# Side-chain replacements in a nanobody designed against a CDI immunity protein

The target is a CDI immunity protein domain-containing protein from Gammaproteobacteria.

Target sequence: MRDEFNELGEPKNPEWVIKHCIYRIRTSRYFLAHVEHLIKEGEASGELDWSIHKWDESVGEDYEVEPYEGFMAYVGPGEHGFGFGDDKEFEAYCSETELNDYLLEAMEWYCKKNPEQVDEVEKLKLMLSPLSH

Starting nanobody, numbered sequentially along the chain: DVQLVESGGGVVQPGGSLRLSCVASGYTISSLNMGWYRQAPGKEREKVAHIKTNGATKYADSAKGRFTISRDESKNTVYLQMNSLRPEDTAAYYCRAALRDRFVSYWGQGTLVTVSS

Here is the predicted structure of the unmutated complex.
């Protein structure tokens, strides 16, 4: 299994949590839909396995968390690769700029694997412009 | 996975009442933060009311005093009692459930409310 995030160490590293969620998006057959939804609506998720949420008041109310800048990433129990049946779960935070960089990297990777989709990827890259500081 | 099915929508005259229901499956509603949202044609979806696992409620300004969110754990159901309805309450109403500890949320398919003048 090629997993460019295997070298980040254990889930105690905040970067691991965020990159794991990006990896789950990259390996989904719904890659473009996940990226578009994350850009437009500020969220992406896979069942109970993982999620990414941009801060807003609904996120605070839904999940009873304190306000944060940017995005929160979550990896659920048993999805972090450190023992099956483990009840540990992880969360980490990143800025909008950091998330945009991860998404651009993922979209470049996707284009290399799917050159026929380059026009759709370029449309998504243009949508990222409103997320800049 | 949580599945949500709304019902109770319909056509009502101004000043009338409706009670919306949202039946949840997959998890008990005691583990869910639940809410009602609405979307009128051409408008953004807006929160109307929510109820947390501990029973605390909150309402949008447009709903305060007229709408009441409640739940019945024995039926795994959340309700929105809507009184003194106005034409501007016309919208598709959606139930939302959030698993606080798993950071995921679910939407129902919606139920239509029409307040005809």
């Amino acid at each position: 299994m090629r997993d460019e995030f295997n070298e980040l160490g254990e889930p105690k590293n905040p970067e691991w949590v965020i990159k794991h969620c990006i990896y789950r998006i990259r390996t989904s057959r719904y890659f473009l839909a996940h990226v578009e939804h994350l850009i437009k609506e500020g969220e992406a998720s896979g069942e109970l396995d993982w999620s990414i949420h941009k801060w807003d008041e609904s996120v605070g109310e839904d999940y009873e968390v304190e306000p944060y800048e940017g995005f929160m990433a979550y990896v659920g129990p048993g999805e972090h690769g450190f023992g099956f049946g483990d009840d540990k779960e992880f969360e980490a935070y990143c800025s909008e700029t950091e998330l945009n960089d991860y998404l651009l990297e993922a979209m470049e990777w996707y284009c290399k694997k799917n050159p026929e989709q380059v026009d759709e990827v370029e449309k998504l890259k243009l949508m990222l412009s409103p997320l800049s500081h | 996975d949580v599945q949500l099915v709304e019902s109770g929508g319909g056509v009502v005259q101004p000043g009338g009442s409706l009670r919306l229901s949202c039946v949840a499956s997959g998890y008990t509603i005691s583990s869910l933060n639940m809410g009602w949202y609405r979307q009128a044609p051409g408008k953004e979806r807006e929160k109307v009311a929510h109820i947390k696992t501990n029973g605390a409620t909150k309402y949008a300004d447009s709903a305060k005093g007229r709408f009441t969110i409640s739940r019945d754990e024995s039926k795994n159901t959340v309700y929105l009692q809507m009184n003194s309805l106005r034409p501007e309450d016309t919208a598709a109403y959606y139930c939302r459930a959030a698993l606080r500890d798993r950071f995921v949320s679910y939407w129902g398919q919606g139920t239509l409310v029409t307040v005809s003048s």

All structures and binding changes described here are computed predictions rather than measurements.

## R100K and F103Y

The CDR3 replacements R100K and F103Y together are predicted to boost binding over the starting design. Lys100 does the same work as the arginine, lying against target Tyr63 and Glu64 and forming a salt bridge with the latter. Tyr103 keeps the backbone hydrogen bonds to target Ser51 and His53, and its ring stays among target Tyr63, Val65, Met72 and Tyr74. It also gains a hydrogen bond to target Glu91, while binder Tyr37 gains one to target Ser58.

The added hydroxyl at 103 is a plausible source of the improvement, although neither replacement is tested alone. This mutant becomes the reference, the best design so far, on which new mutants are built and against which they are compared.

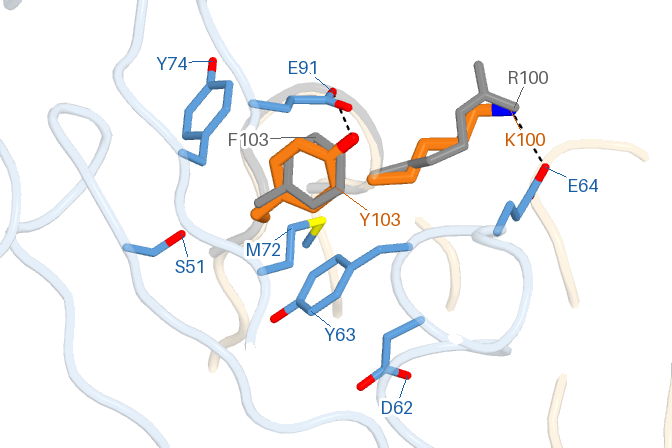
F103Y and R100K are shown with target Tyr63, Glu64, Tyr74 and Glu91, with old side chains in gray, new ones in orange and target residues in blue. These views use one predicted model apiece and draw its polar contacts as dashes; a bond that most other predictions lack is treated as absent in the text.

## R96Y and V104N

Combining R96Y with V104N in CDR3 is predicted to diminish binding sharply. Arg96 forms a salt bridge with target Asp62; tyrosine still hydrogen-bonds to that residue but cannot balance its charge. Asn104 rests against target Leu48, which the valine only grazes. The lost charge pair is the likelier cause, even though binder Lys47 picks up a salt bridge to the same aspartate. The reference is unchanged.

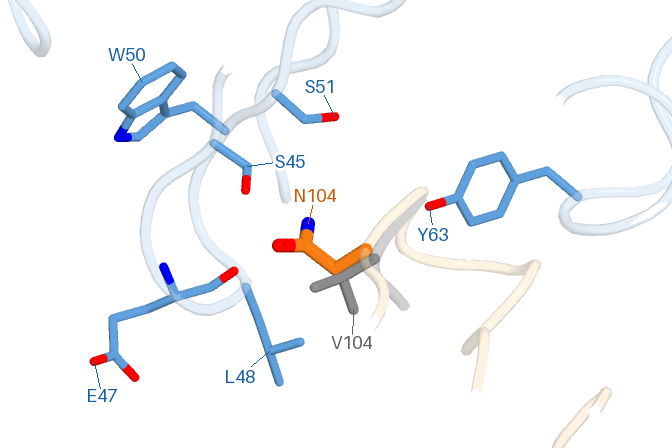
V104N is shown near target Ser45, Glu47, Leu48 and Tyr63.

## A98V and Y103F

The mutant carrying A98V and Y103F is predicted to diminish binding. Val98, in CDR3, touches target Asp62 and Tyr63 just as alanine does, so its extra bulk finds no new partner. Returning position 103 to phenylalanine removes the hydrogen bond to target Glu91. Other contacts shift in both directions, with binder Arg102 leaving target Leu48 and pairing with target Asp49. The result fits a useful role for the bond to Glu91, but the valine may also carry a cost. Neither replacement is kept.

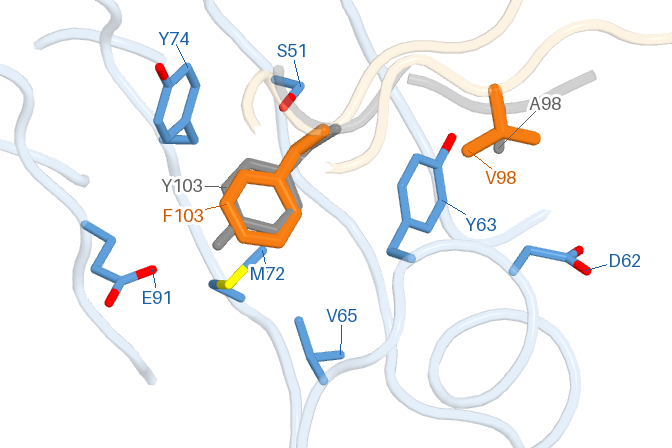
Y103F and A98V are shown with target Asp62, Tyr63, Tyr74 and Glu91.

## V104F

On its own, V104F is predicted to boost binding. The valine makes only glancing contact with the target, whereas phenylalanine lies against target Ser45, Glu47 and Leu48. The larger ring probably covers surface that valine cannot reach, outweighing the loss of the hydrogen bond between binder Tyr37 and target Ser58. Phe104 joins the reference.

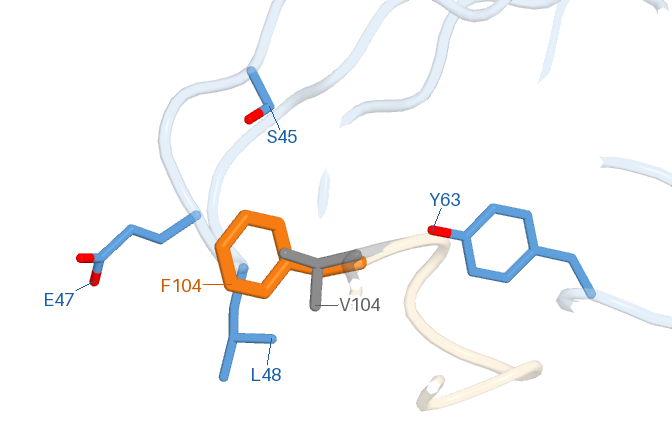
V104F is shown beside target Ser45, Glu47, Leu48 and Tyr63.

## S31D

S31D, in CDR1, is predicted to leave binding about the same. Neither serine nor aspartate holds a lasting contact with the target, which probably explains why the new charge is tolerated. Elsewhere, the backbone hydrogen bonds from binder Tyr103 to target Ser51 and from binder Ser105 to target Tyr63 disappear, but so does a close approach of like charges between binder Asp1 and target Glu47. The reference retains Ser31.

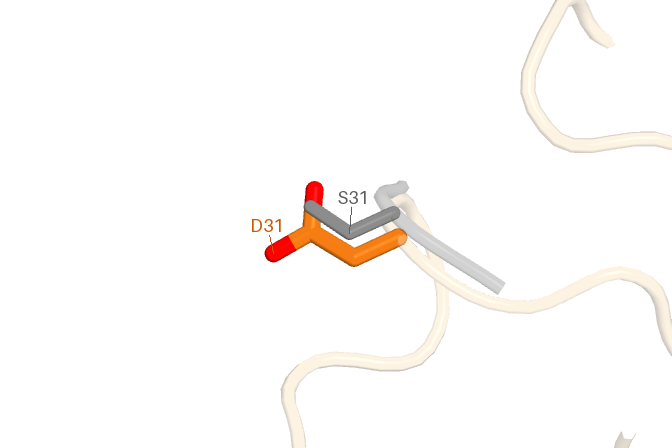
S31D is shown with no target residue near enough to be drawn.

## T28S, K52Y and Y103W

Made together, T28S, K52Y and Y103W are predicted to boost binding. Trp103 preserves the backbone hydrogen bonds and still bonds to target Glu91, as an indole NH can donate in place of a hydroxyl. Its larger ring system also presses against target His53 and Val59. In CDR2, Tyr52 settles against target Glu61 and Glu64, which the lysine scarcely contacts despite its complementary charge. Position 28, in CDR1, has no stable target partner before or after.

Binder Asn33 also gains packing against target Asp62 and Glu64, and binder His50 bonds to the backbone of target Glu61. Fuller packing at 52 and 103 is a reasonable explanation, but their shares cannot be separated. All three replacements enter the reference.

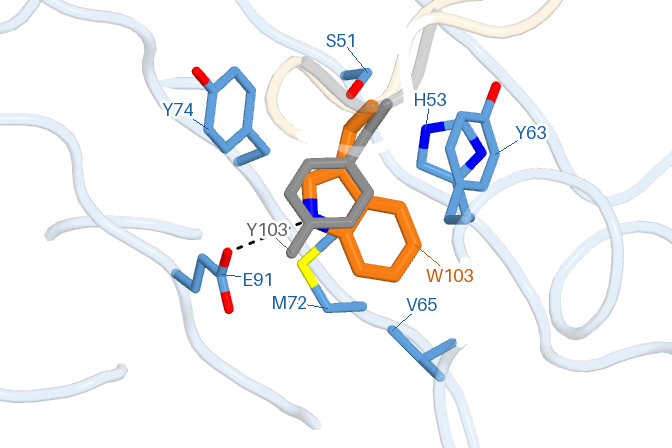
Y103W is shown among target His53, Tyr63, Val65, Met72, Tyr74 and Glu91.

## R96W

The single replacement R96W is predicted to diminish binding greatly. In the current reference, Arg96 forms salt bridges with both target Glu43 and Asp62, while tryptophan merely rests against the aspartate. Binder Trp103 also loses contact with target Val59, and binder Ser105 loses its hydrogen bond to target Tyr63. Together with the earlier tyrosine mutant, this suggests that the acidic site needs a positive charge for which an aromatic ring is no substitute. Arg96 stays.

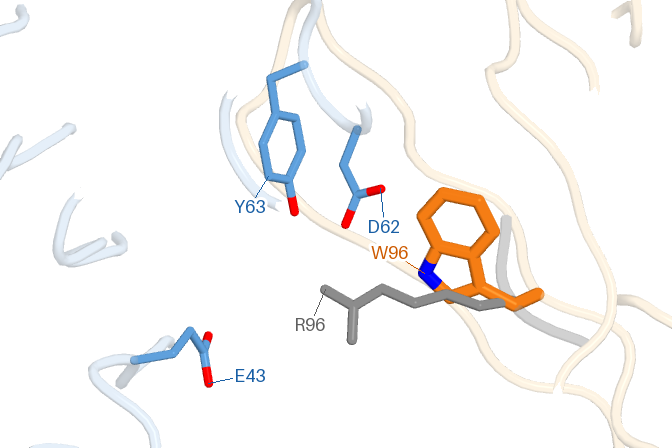
R96W is shown with target Glu43, Asp62 and Tyr63.

## K58R, K100A and R102T

K58R, K100A and R102T are jointly predicted to diminish binding severely. The mutant cannot be placed reliably on the target, so only the old contacts offer an explanation. In the reference, Lys58 of CDR2 pairs with target Glu57 and Glu61, and Lys100 with target Glu64. Arg102 hydrogen-bonds to target Tyr74 and the backbone of target Leu48. Position 58 keeps its charge, so shortening and neutralizing the two CDR3 side chains seems the more damaging change. The mutant is discarded.

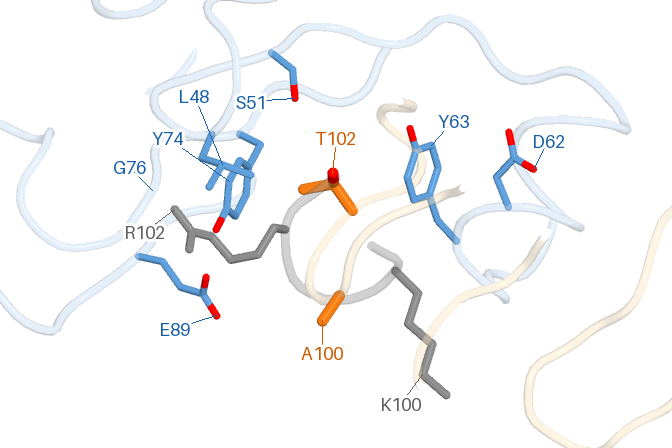
R102T and K100A are shown near target Leu48, Asp62, Tyr63 and Tyr74, with the mutant laid onto the reference pose.

## R102W and F104W

Introducing R102W and F104W is predicted to diminish binding substantially. Trp102 maintains the arginine's contact with target Leu48 and Pro77 but makes neither of its hydrogen bonds. Trp104 touches the same target residues as phenylalanine. The missing polar bonds at 102 may account for the decline, though excess bulk at 104 could contribute. Both replacements are dropped.

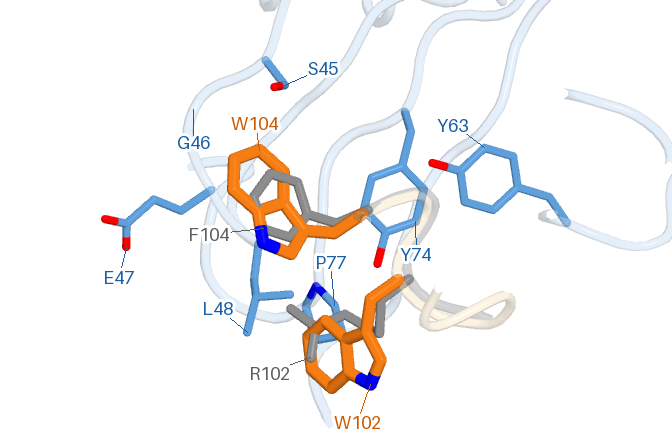
F104W and R102W are shown with target Ser45, Glu47, Leu48, Tyr74 and Pro77.

## A98Y and W103M

A98Y paired with W103M is predicted to diminish binding by a wide margin. Met103 holds the backbone hydrogen bonds but loses target Val59, Val65 and Glu91, consistent with a slimmer side chain that has no hydrogen-bond donor. Tyr98 gains a hydrogen bond to target Asp62 and contact with target Tyr63, while binder Asn33 loses its packing against target Asp62 and Glu64. An underfilled site at 103 and crowding at 98 are both possible causes. The reference stands.

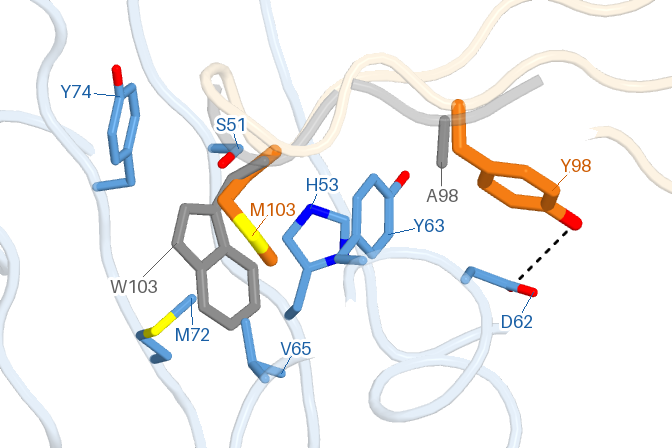
W103M and A98Y are shown among target His53, Asp62, Tyr63, Val65 and Tyr74.

## F104I

F104I alone is predicted to diminish binding. Isoleucine gives up the ring's contacts with target Ser45, Glu47 and Leu48 and only brushes target Tyr63. Binder Arg102 also loses its hold on target Leu48 and Tyr74. Since valine and isoleucine both fall short of phenylalanine, hydrophobicity appears insufficient without the reach of the ring, which may also help position the loop. Phe104 is retained.

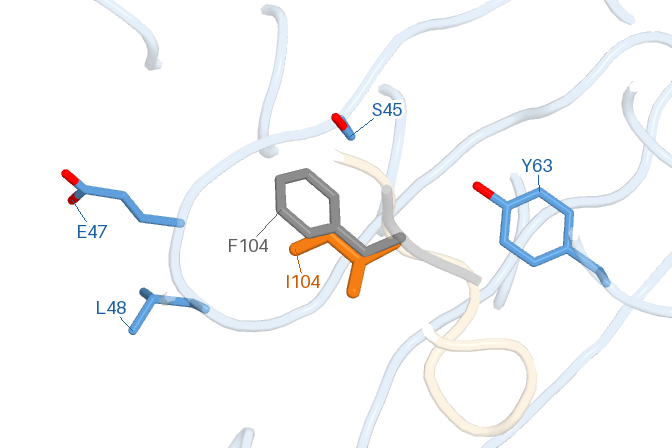
F104I is shown beside target Ser45, Glu47, Leu48 and Tyr63.

## Y52S, K100R and R102W

The combination of Y52S, K100R and R102W is predicted to diminish binding. The small Ser52 no longer reaches target Glu61 or Glu64, and Trp102 again lacks the arginine's hydrogen bonds. Arg100 reproduces the lysine's contacts, including the salt bridge to target Glu64, so the loss more probably arises at 52, 102 or both. None of the three is carried forward.

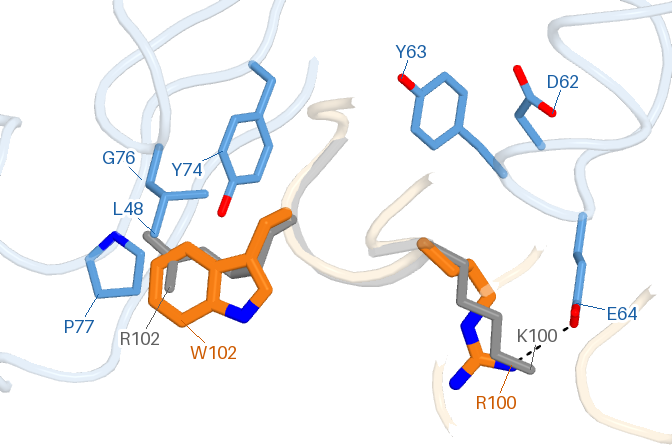
R102W and K100R are shown with target Leu48, Glu64, Tyr74 and Pro77.

## K100H, F104T and S105Q

Three CDR3 replacements, K100H, F104T and S105Q, are predicted to diminish binding sharply. The modelled complex is too uncertain for new contacts to be assigned. A mostly neutral histidine is unlikely to sustain the salt bridge to target Glu64, threonine lacks the ring that covers target Leu48, and glutamine may be too long to copy the serine's hydrogen bond to target Tyr63. Any of these could matter, and the reference is kept.

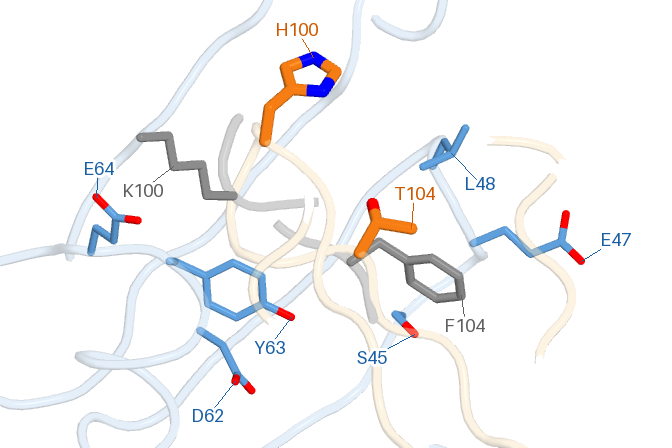
K100H and F104T are shown near target Glu47, Leu48, Tyr63 and Glu64, with the mutant superimposed on the reference pose.

## A98K

By itself, A98K is predicted to diminish binding severely. Ala98 sits directly against target Asp62, where a positive charge might seem welcome, yet the lysine mutant yields no dependable bound arrangement. A likely reading is that the site has little room. The valine and tyrosine mutants agree with this, although each carries a second replacement. Ala98 remains.

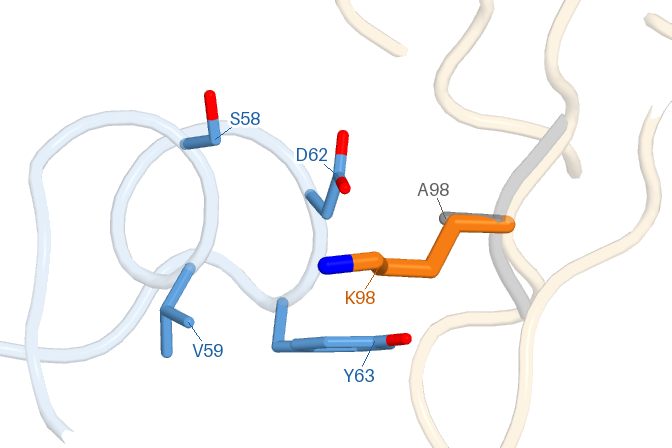
A98K is shown near target Ser58, Val59, Asp62 and Tyr63, with the mutant overlaid on the reference pose.

## H50I, L99W and K100N

Together, H50I, L99W and K100N are predicted to diminish binding greatly. The mutant's position on the target is uncertain, so the cause can only be inferred. Isoleucine has no polar group to replace the hydrogen bond from His50 in CDR2 to the backbone of target Glu61, and asparagine cannot form a salt bridge with target Glu64. Tryptophan adds bulk where Leu99 only skims target Leu48 and Tyr63. The mutant is set aside.

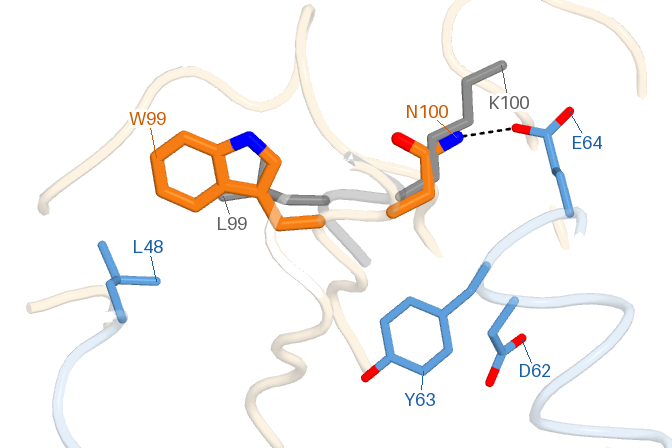
K100N and L99W are shown with target Leu48, Asp62, Tyr63 and Glu64.

## H50Y, K100L and Y106L

H50Y, K100L and Y106L in combination are predicted to diminish binding. Leu100 still lies against target Tyr63 and Glu64 but forfeits the salt bridge. Tyr50 exchanges the hydrogen bond to the backbone of target Glu61 for one to target Asp62, which loses its salt bridge with binder Lys47 and its packing with binder Asn33. Leu106, in CDR3, gives up only a marginal contact with target Leu48. Weaker charge pairing is a plausible cause, and the reference does not change.

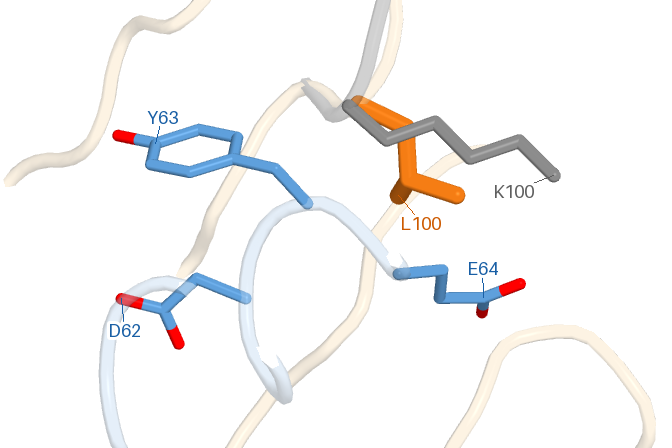
K100L is shown beside target Asp62, Tyr63 and Glu64.

## The final design

The best design overall is the reference formed by the T28S, K52Y and Y103W mutant. It differs from the start by T28S, K52Y, R100K, F103W and V104F, which together are predicted to boost binding greatly, and its interface is modelled with confidence.

Final sequence: DVQLVESGGGVVQPGGSLRLSCVASGYSISSLNMGWYRQAPGKEREKVAHIYTNGATKYADSAKGRFTISRDESKNTVYLQMNSLRPEDTAAYYCRAALKDRWFSYWGQGTLVTVSS

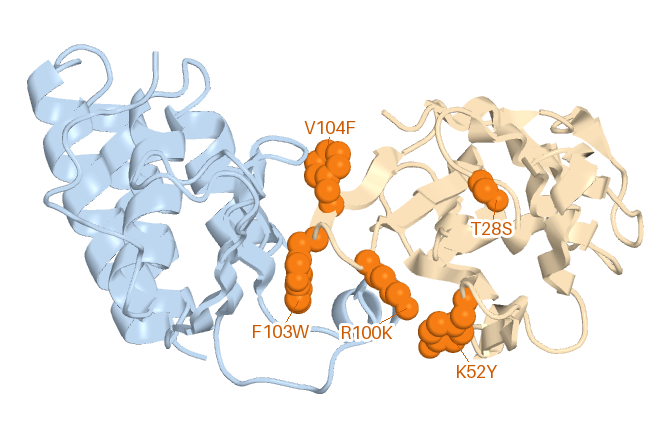
The whole final complex is shown with the target in pale blue, the binder in pale orange and side chains that differ from the start as orange spheres.

## What the predictions favor

The predictions favor a binder that meets this target's acidic surface with well-placed positive charges: Arg96 for target Glu43 and Asp62, and lysine or arginine at 100 for target Glu64. Binder Lys47 and Lys58 add salt bridges around target Glu61, though neither is tested alone. Binder Arg102 and His50 appear useful for their hydrogen bonds.

Aromatic side chains supply much of the packing. The favored design has tryptophan at 103, filling a largely hydrophobic site while bonding to target Glu91, phenylalanine at 104 against target Leu48, and tyrosine at 52 across target Glu61 and Glu64. Binder position 98 seems best kept small.

The predictions argue most directly against an aromatic residue at 96, a long side chain at 98 and a short branched one at 104. Mutants that remove the positive side chain at 100 or 102 also consistently fare worse, although always alongside other replacements.